Q: What is the target, and where does the binder sit on it?

A: It is a HEPN domain-containing protein from Curtobacterium. The site is mostly helical, with a hydrophobic patch alongside polar and acidic side chains. Every structure and binding outcome here comes from computation, not measurement.

Q: Here is the target sequence: MAPSPPQEGRTLTPPKLPSTTDGDGAFMRGRLEKAKGFLESAETLFEFGAEDGILSPTSPHANSFVDLCVDAGIAAADAICIGKTGRYSSGASHNDGVSILRDATDRPIAKHLETLVRVKNKAAYSARSVDASDIQNAGAAARALVAVAEDLV

And here is the starting design, an 81-residue minibinder: SSTKEEKENRKKIRKMARILAKGLEEGDGEGVKKEYIKLYKKGEAPSIEDLISLVEKHVLPHMPEYQPLLEWLKEIKKELE

Structure prediction before any mutation:
């Protein structure tokens, strides 16, 4: 009777730990100021493109609005992480940034950054990849993250 | 929280931004000037300096093809002087 083949050992790679680096109060404030500037630019472009409070995905402003919301949210998340832990994401992966923010804060706050990362990834593969919900969600997420960052400073 | 003045100023900016965007789409700088002056006479226009600053600071870095808006706004400013 032939023995069953052993269960194969998987090549187990340790989970990649998110890369972080130290940030001080000056860097935290600098990231917050960048976040506020990106959000102000996003909201200005929204006003140029929106009709009845709605920015159409076909508007020429839509992609720039989303990109600026993402930039605002990422900068705000850096400021939040520094304010909470003294550290922020230094890796190339924005998904690592979501994990770092979640660990520094909570799931509701980190979900805002997750939304922005998802929309950024969607937009990277097509100039017309965003839709109406992406636009609304990006704006709300960016505003929420900047508000959290502002409360910490 | 916004003051009543800030909310009114945002409303003026929203209205004027739509006029500017439509004028750029149509290539109609004269129409933009006429609409601004009409709102200005009614006390409903945003400051021309505020509009120039908004376009320079927040629009042109992301939409450089909007340069004609700045030229039209500067012409309006000159007419108001």
């Amino acid at each position: 009777m032939a023995p069953s083949p052993p269960q194969e050992g998987r090549t187990l790679t340790p989970p990649k730990l998110p890369s972080t680096t130290d940030g001080d109060g000056a860097f935290m404030r600098g990231r917050l100021e960048k976040a506020k500037g990106f959000l102000e630019s996003a909201e200005t472009l929204f006003e140029f493109g929106a009709e009845d409070g709605i920015l159409s995905p076909t508007s020429p402003h839509a992609n720039s609005f989303v990109d600026l919301c993402v930039d605002a949210g990422i900068a705000a998340a850096d400021a939040i992480c520094i304010g909470k832990t003294g550290r922020y994401s230094s890796g190339a992966s924005h998904n690592d940034g979501v994990s770092i923010l979640r660990d520094a804060t909570d799931r509701p706050i980190a979900k805002h950054l997750e939304t922005l990362v998802r929309v950024k990834n969607k937009a990277a593969y097509s100039a017309r990849s965003v839709d109406a919900s992406d636009i609304q969600n990006a704006g709300a997420a960016a505003r929420a993250l900047v508000a959290v960052a502002e409360d910490l400073v | 929280s916004s003051t009543k003045e800030e909310k009114e100023n945002r409303k003026k900016i929203r209205k004027m931004a739509r006029i500017l965007a439509k004028g750029l789409e149509e290539g109609d700088g004269e129409g933009v000037k006429k609409e601004y002056i009409k709102l200005y006479k009614k006390g409903e226009a945003p400051s021309i300096e505020d509009l120039i600053s908004l376009v320079e600071k927040h629009v042109l870095p992301h939409m450089p093809e909007y340069q004609p808006l700045l030229e039209w706004l500067k012409e309006i400013k000159k007419e108001l002087e």

How do they meet?

A: From the binder's first helix, Arg14 forms a salt bridge with target Glu47, while Ala17 and Leu20 rest against target Phe48. From its third, His58 hydrogen-bonds to target Glu40 and Ser41, Val59 meets target Leu45 and Phe48, and His62 meets target Leu45 and Leu68. Farther along, binder Met63, Tyr66 and Leu69 touch target Pro60, His61 and Phe48, respectively. Each variant is compared with the incumbent, the best design so far.

Q: Binder Ala17 lies against target Phe48. What does Ala17 to Arg do?

A: It is predicted to diminish binding, and the variant cannot be placed on the target with confidence. A long, charged side chain probably fits poorly where a methyl group meets an aromatic ring.

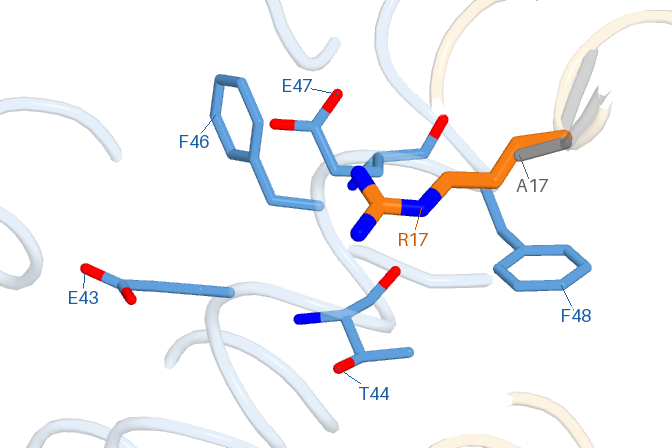
Ala17 to Arg, laid onto the earlier design's pose, with the old side chain gray, the new one orange, and target Glu43, Thr44, Phe46, Glu47 and Phe48 blue. In every panel, a dashed line is a polar contact in that particular model; the description keeps to bonds found in a majority of the models.

Q: One turn along, binder Ala21 just grazes target Phe48. What about Ala21 to Asp?

A: Predicted affinity is lower, and no reliable pose emerges. The edge of that ring may suit a small nonpolar neighbour better than a carboxylate, which needs water or polar partners.

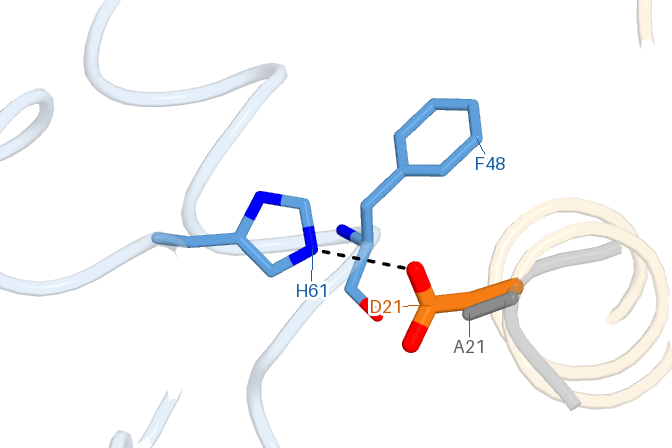
Ala21 to Asp, with target Phe48 and His61.

Q: In the third helix, binder His62 contacts target Leu45 and Leu68. How does His62 to Met fare?

A: The predicted effect is negative, with the binder's placement left uncertain. Methionine is generally a good partner for leucines, so the shape or polarity of histidine's ring may matter more here than hydrophobicity.

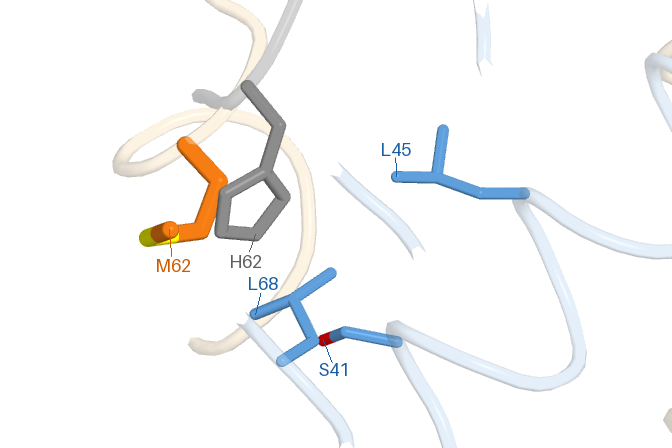
His62 to Met, with target Ser41, Leu45 and Leu68.

Q: Nearby, binder Val59 sits against target Leu45 and Phe48. What happens with Val59 to Thr?

A: This variant is predicted to bind worse and has no dependable pose. Threonine has nearly valine's shape, so the likely cost is putting a hydroxyl against two hydrophobic side chains.

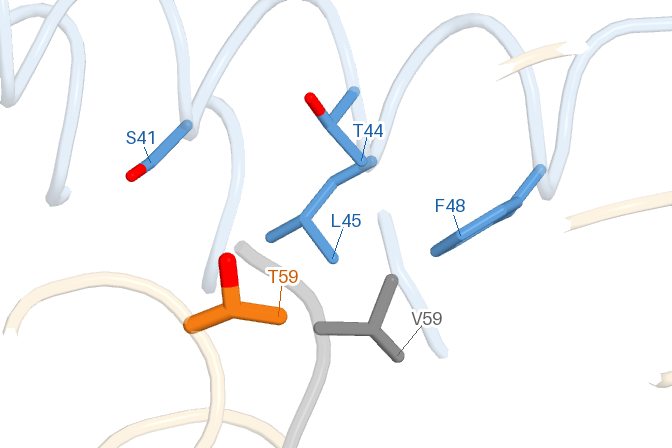
Val59 to Thr, with target Ser41, Thr44, Leu45 and Phe48.

Q: Back at the binder histidine facing target Leu45 and Leu68, what about His62 to Val?

A: That is expected to reduce affinity, again without a convincing pose. Neither a flexible nor a branched hydrophobic residue substitutes well, which strengthens the case for the ring. The starting design remains the incumbent.

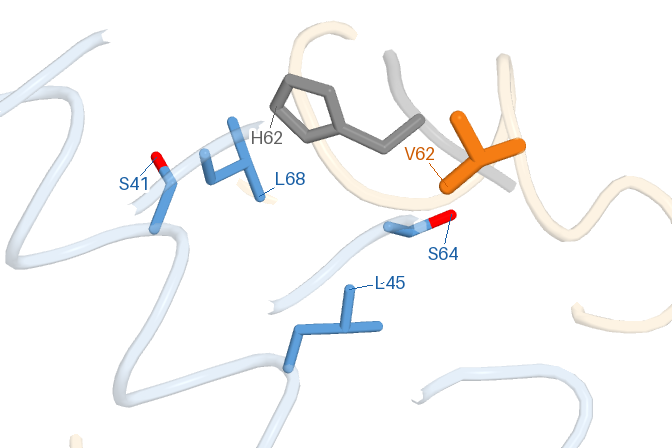
His62 to Val, with target Ser41, Leu45, Ser64 and Leu68.

Q: Binder Asn9, in the first helix, has no consistent contact with the target. What does Asn9 to Phe do?

A: It is predicted to boost binding, and this variant becomes the incumbent. Phe9 makes no lasting contact either. Elsewhere, binder Tyr66 shifts its packing from target His61 to Phe48, and binder Val59 loses target Leu45. The benefit seems indirect, and these contacts do not explain it.

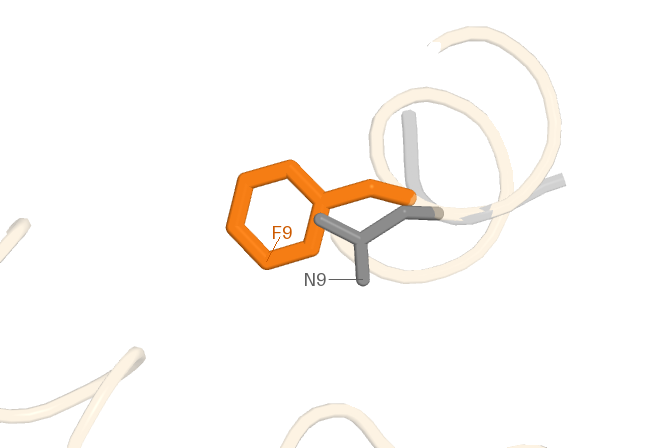
Asn9 to Phe, with the earlier binder laid onto the variant's pose and no target residue close enough to draw.

Q: Binder Gly29, in the second helix, is also off the interface. And Gly29 to Ala?

A: Predicted affinity is much higher, so Ala29 joins Phe9 in the incumbent. Ala29 stays off the interface, but binder Arg10 gains a salt bridge to target Glu40, and binder Tyr66 settles against target His61 again. Target Phe48 gains binder Leu54 as a partner and loses binder Leu69. Alanine favors a helix more than glycine does, so it may steady the fold.

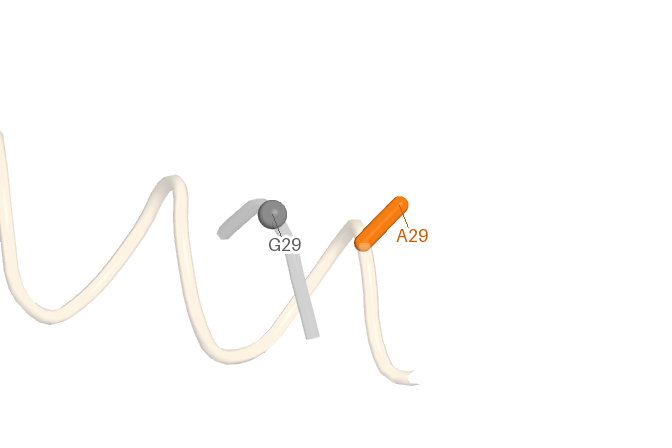
Gly29 to Ala, with no target residue near enough to show.

Q: In this incumbent, binder Ala21 rests against target Phe48. How does Ala21 to Val compare?

A: It is predicted to bind worse. Val21 keeps that contact, but binder Glu25 comes near the like-charged target Glu51. The bridge from binder Arg10 to target Glu40 disappears, as does the packing of binder Tyr66 against target His61. Extra bulk may nudge the binder aside, which would also fit the aspartate result.

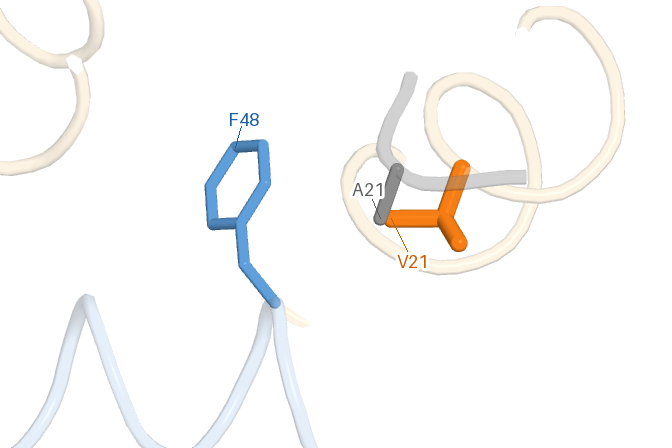
Ala21 to Val, beside target Phe48.

Q: Binder Arg14 lies along target Glu47 and forms a salt bridge with it. What follows from Arg14 to Leu?

A: The predicted effect is strongly negative. Leu14 still touches the glutamate but cannot pair with its charge, which is probably the main cost. Binder Arg10 also loses its bridge to target Glu40, and binder Tyr66 its packing against target His61.

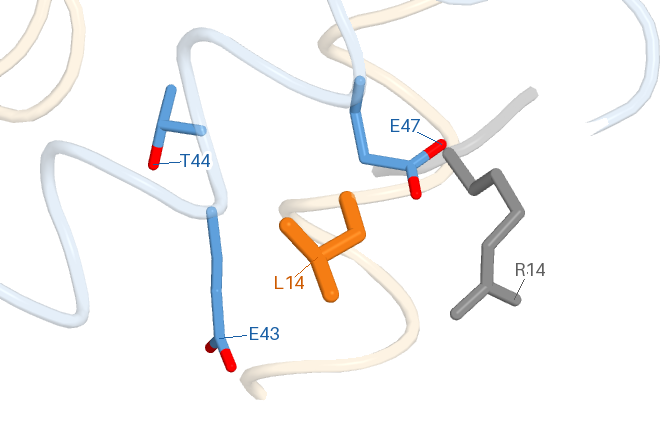
Arg14 to Leu, with target Glu43, Thr44 and Glu47.

Q: Binder Val55, in the third helix, only brushes target Phe48. What about Val55 to Leu?

A: The change is expected to reduce affinity, even though Leu55 makes fuller contact with the ring. The contacts offer no explanation, though the larger side chain might crowd its neighbours.

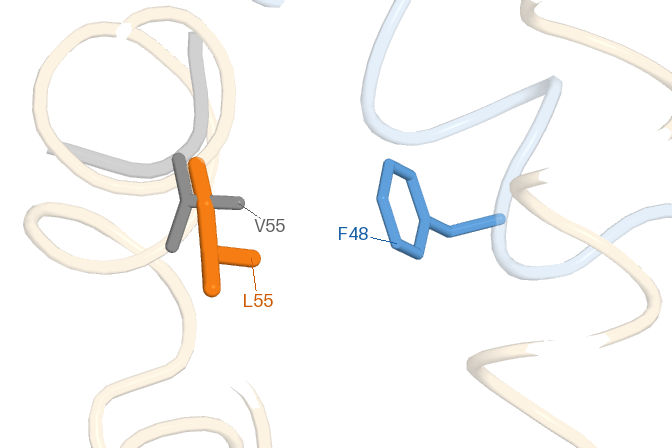
Val55 to Leu, beside target Phe48.

Q: Binder Arg18, in the first helix, makes marginal contact with target Glu47. What does Arg18 to Met do?

A: It is predicted to diminish binding sharply. Met18 has no persistent target contact. Losing so light a touch hardly accounts for that, but arginine's positive charge may attract this acidic stretch of the target from a distance.

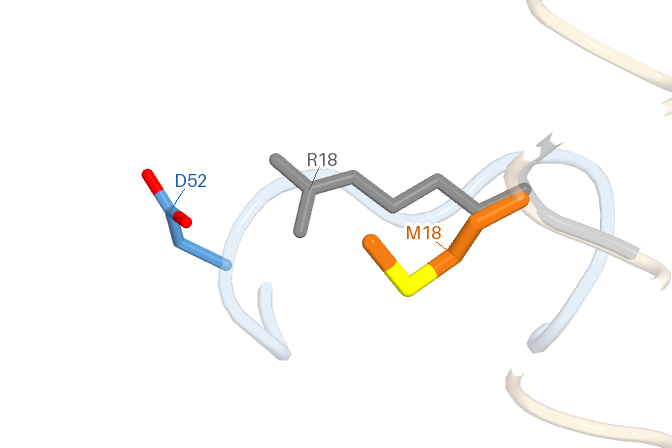
Arg18 to Met, with target Asp52.

Q: On the same helix, binder Ile13 has no regular partner on the target. How does Ile13 to Thr fare?

A: It is expected to enhance affinity, and the incumbent now carries Thr13 along with Phe9 and Ala29. Thr13 has no regular partner either, while binder Met63, in a loop, gains contact with target Leu45. That added hydrophobic packing may help, though its link to the change is unclear.

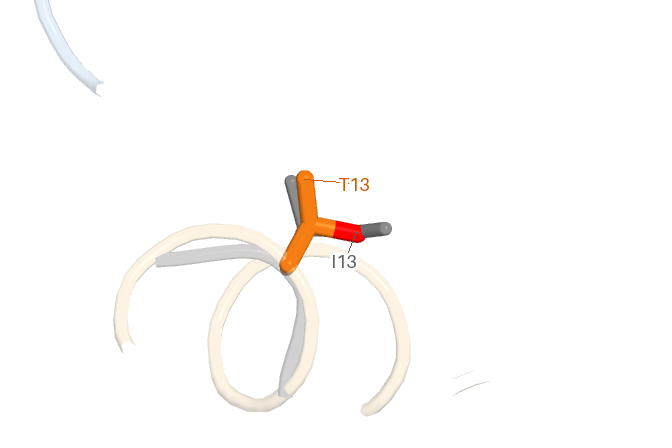
Ile13 to Thr, with no target residue within drawing range.

Q: Binder Leu54, in the third helix, nestles against target Thr44 and Phe48. What about Leu54 to Phe?

A: Predicted affinity is far lower, and the complex has no trustworthy arrangement. A rigid aromatic ring is probably too large, or the wrong shape, for the space leucine fills.

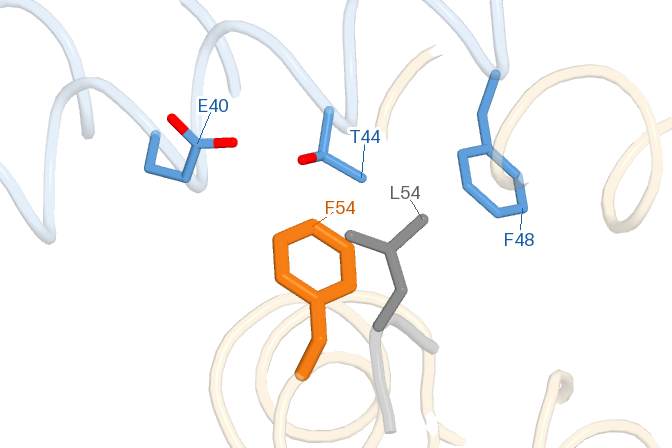
Leu54 to Phe, with target Glu40, Thr44 and Phe48.

Q: Binder Arg10 now only skims target Glu40 and Glu43. What happens with Arg10 to Met?

A: Predicted binding is about the same, so the incumbent stays. Met10 holds no stable target contact, and binder His62 gains a backbone hydrogen bond with target Ser64. This arginine's charge appears dispensable here.

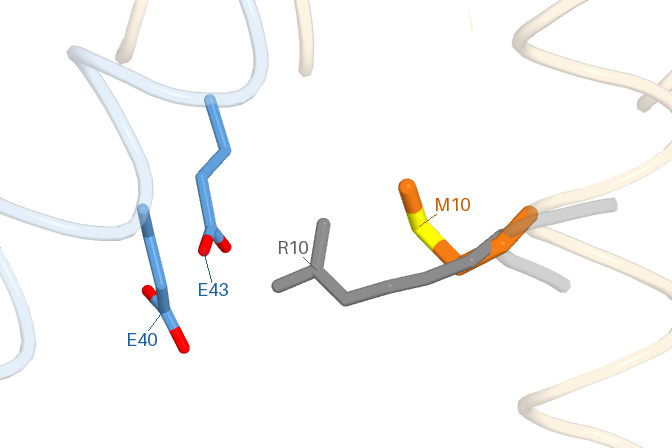
Arg10 to Met, with target Glu40 and Glu43.

Q: The binder's Tyr40, in its second helix, lies outside the interface. And Tyr40 to Lys?

A: The predicted effect is neutral, and the change is not kept. Lys40 also lies outside it, presumably too far away for its charge to matter.

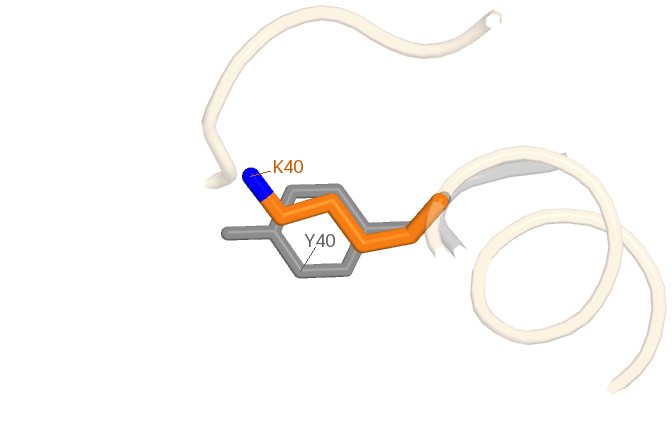
Tyr40 to Lys, with no target residue close enough to appear.

Q: Binder Glu26, in the first helix, makes no sustained target contact. What does Glu26 to Arg do?

A: Predicted affinity is essentially unchanged, and the incumbent stands. Arg26 finds no partner, suggesting that simply making the binder more positive is not enough.

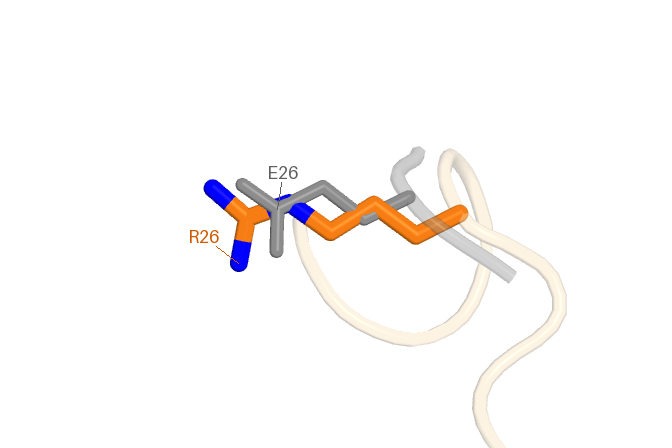
Glu26 to Arg, with no target residue in range.

Q: Binder Asp28 sits in a loop, without a steady target partner. How about Asp28 to Asn?

A: It is predicted to bind about as well and is not carried forward. Asn28 remains off the interface, which probably makes its charge unimportant. The backbone hydrogen bond between binder His62 and target Ser64 appears here too, without evident benefit.

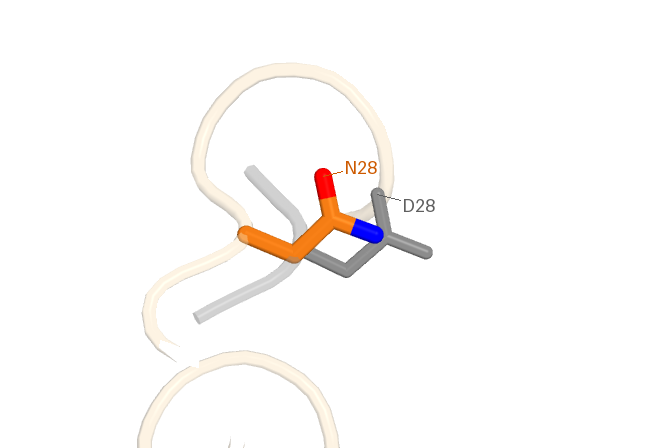
Asp28 to Asn, with no target residue near enough to draw.

Q: Binder Tyr66, in the fourth helix, touches target Phe48 and His61 and hydrogen-bonds to the latter. What about Tyr66 to Trp?

A: This variant is predicted to bind much worse. Trp66 touches both residues but lacks the hydrogen bond. Binder Ala21 loses target Phe48, and binder Val59 and Met63 both lose target Leu45. Tyrosine's hydroxyl likely matters, and the larger ring may pry neighbouring contacts apart.

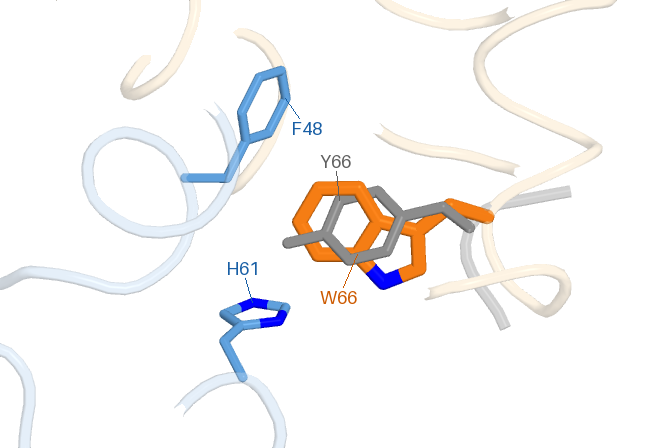
Tyr66 to Trp, with target Phe48 and His61.

Q: Which design is best overall?

A: The one combining Asn9 to Phe, Ile13 to Thr and Gly29 to Ala, which is predicted to bind far better than the start and has a confidently modelled interface. Its sequence is: SSTKEEKEFRKKTRKMARILAKGLEEGDAEGVKKEYIKLYKKGEAPSIEDLISLVEKHVLPHMPEYQPLLEWLKEIKKELE

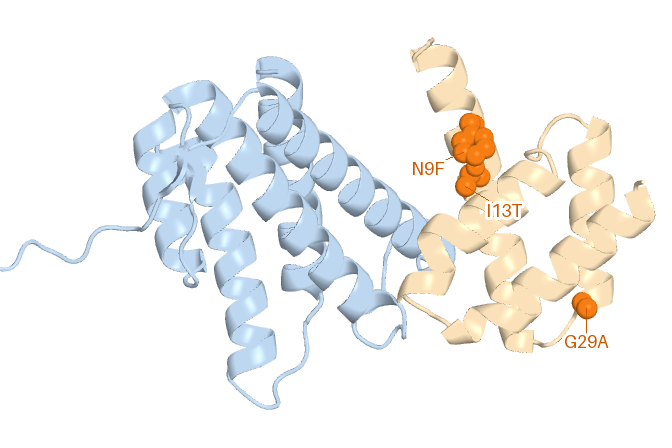
The whole final complex, with the target pale blue, the binder pale orange, and the changed side chains Phe9, Thr13 and Ala29 as orange spheres.

Q: So what does this target want from a binder?

A: The predictions favor a closely fitted nonpolar surface around target Phe48 and Leu45. On the binder, that means small alanines at 17 and 21, with Leu20, Leu54, Val59 and Met63 completing the patch. Around it, they favor binder His62 against target Leu45 and Leu68, binder Tyr66 hydrogen-bonded to target His61, and positive binder Arg14 and Arg18 near target Glu47. Binder His58 also hydrogen-bonds to target Ser41, though no variant tests it.

They disfavor extra bulk at binder positions 17, 21, 54, 55 and 66, new polar or charged groups against the hydrophobic patch, aliphatic replacements for His62, and removal of the charge at 14 or 18. All three retained changes lie outside the direct contacts, so the predictions favor preserving this binding face while adjusting the helices that support it.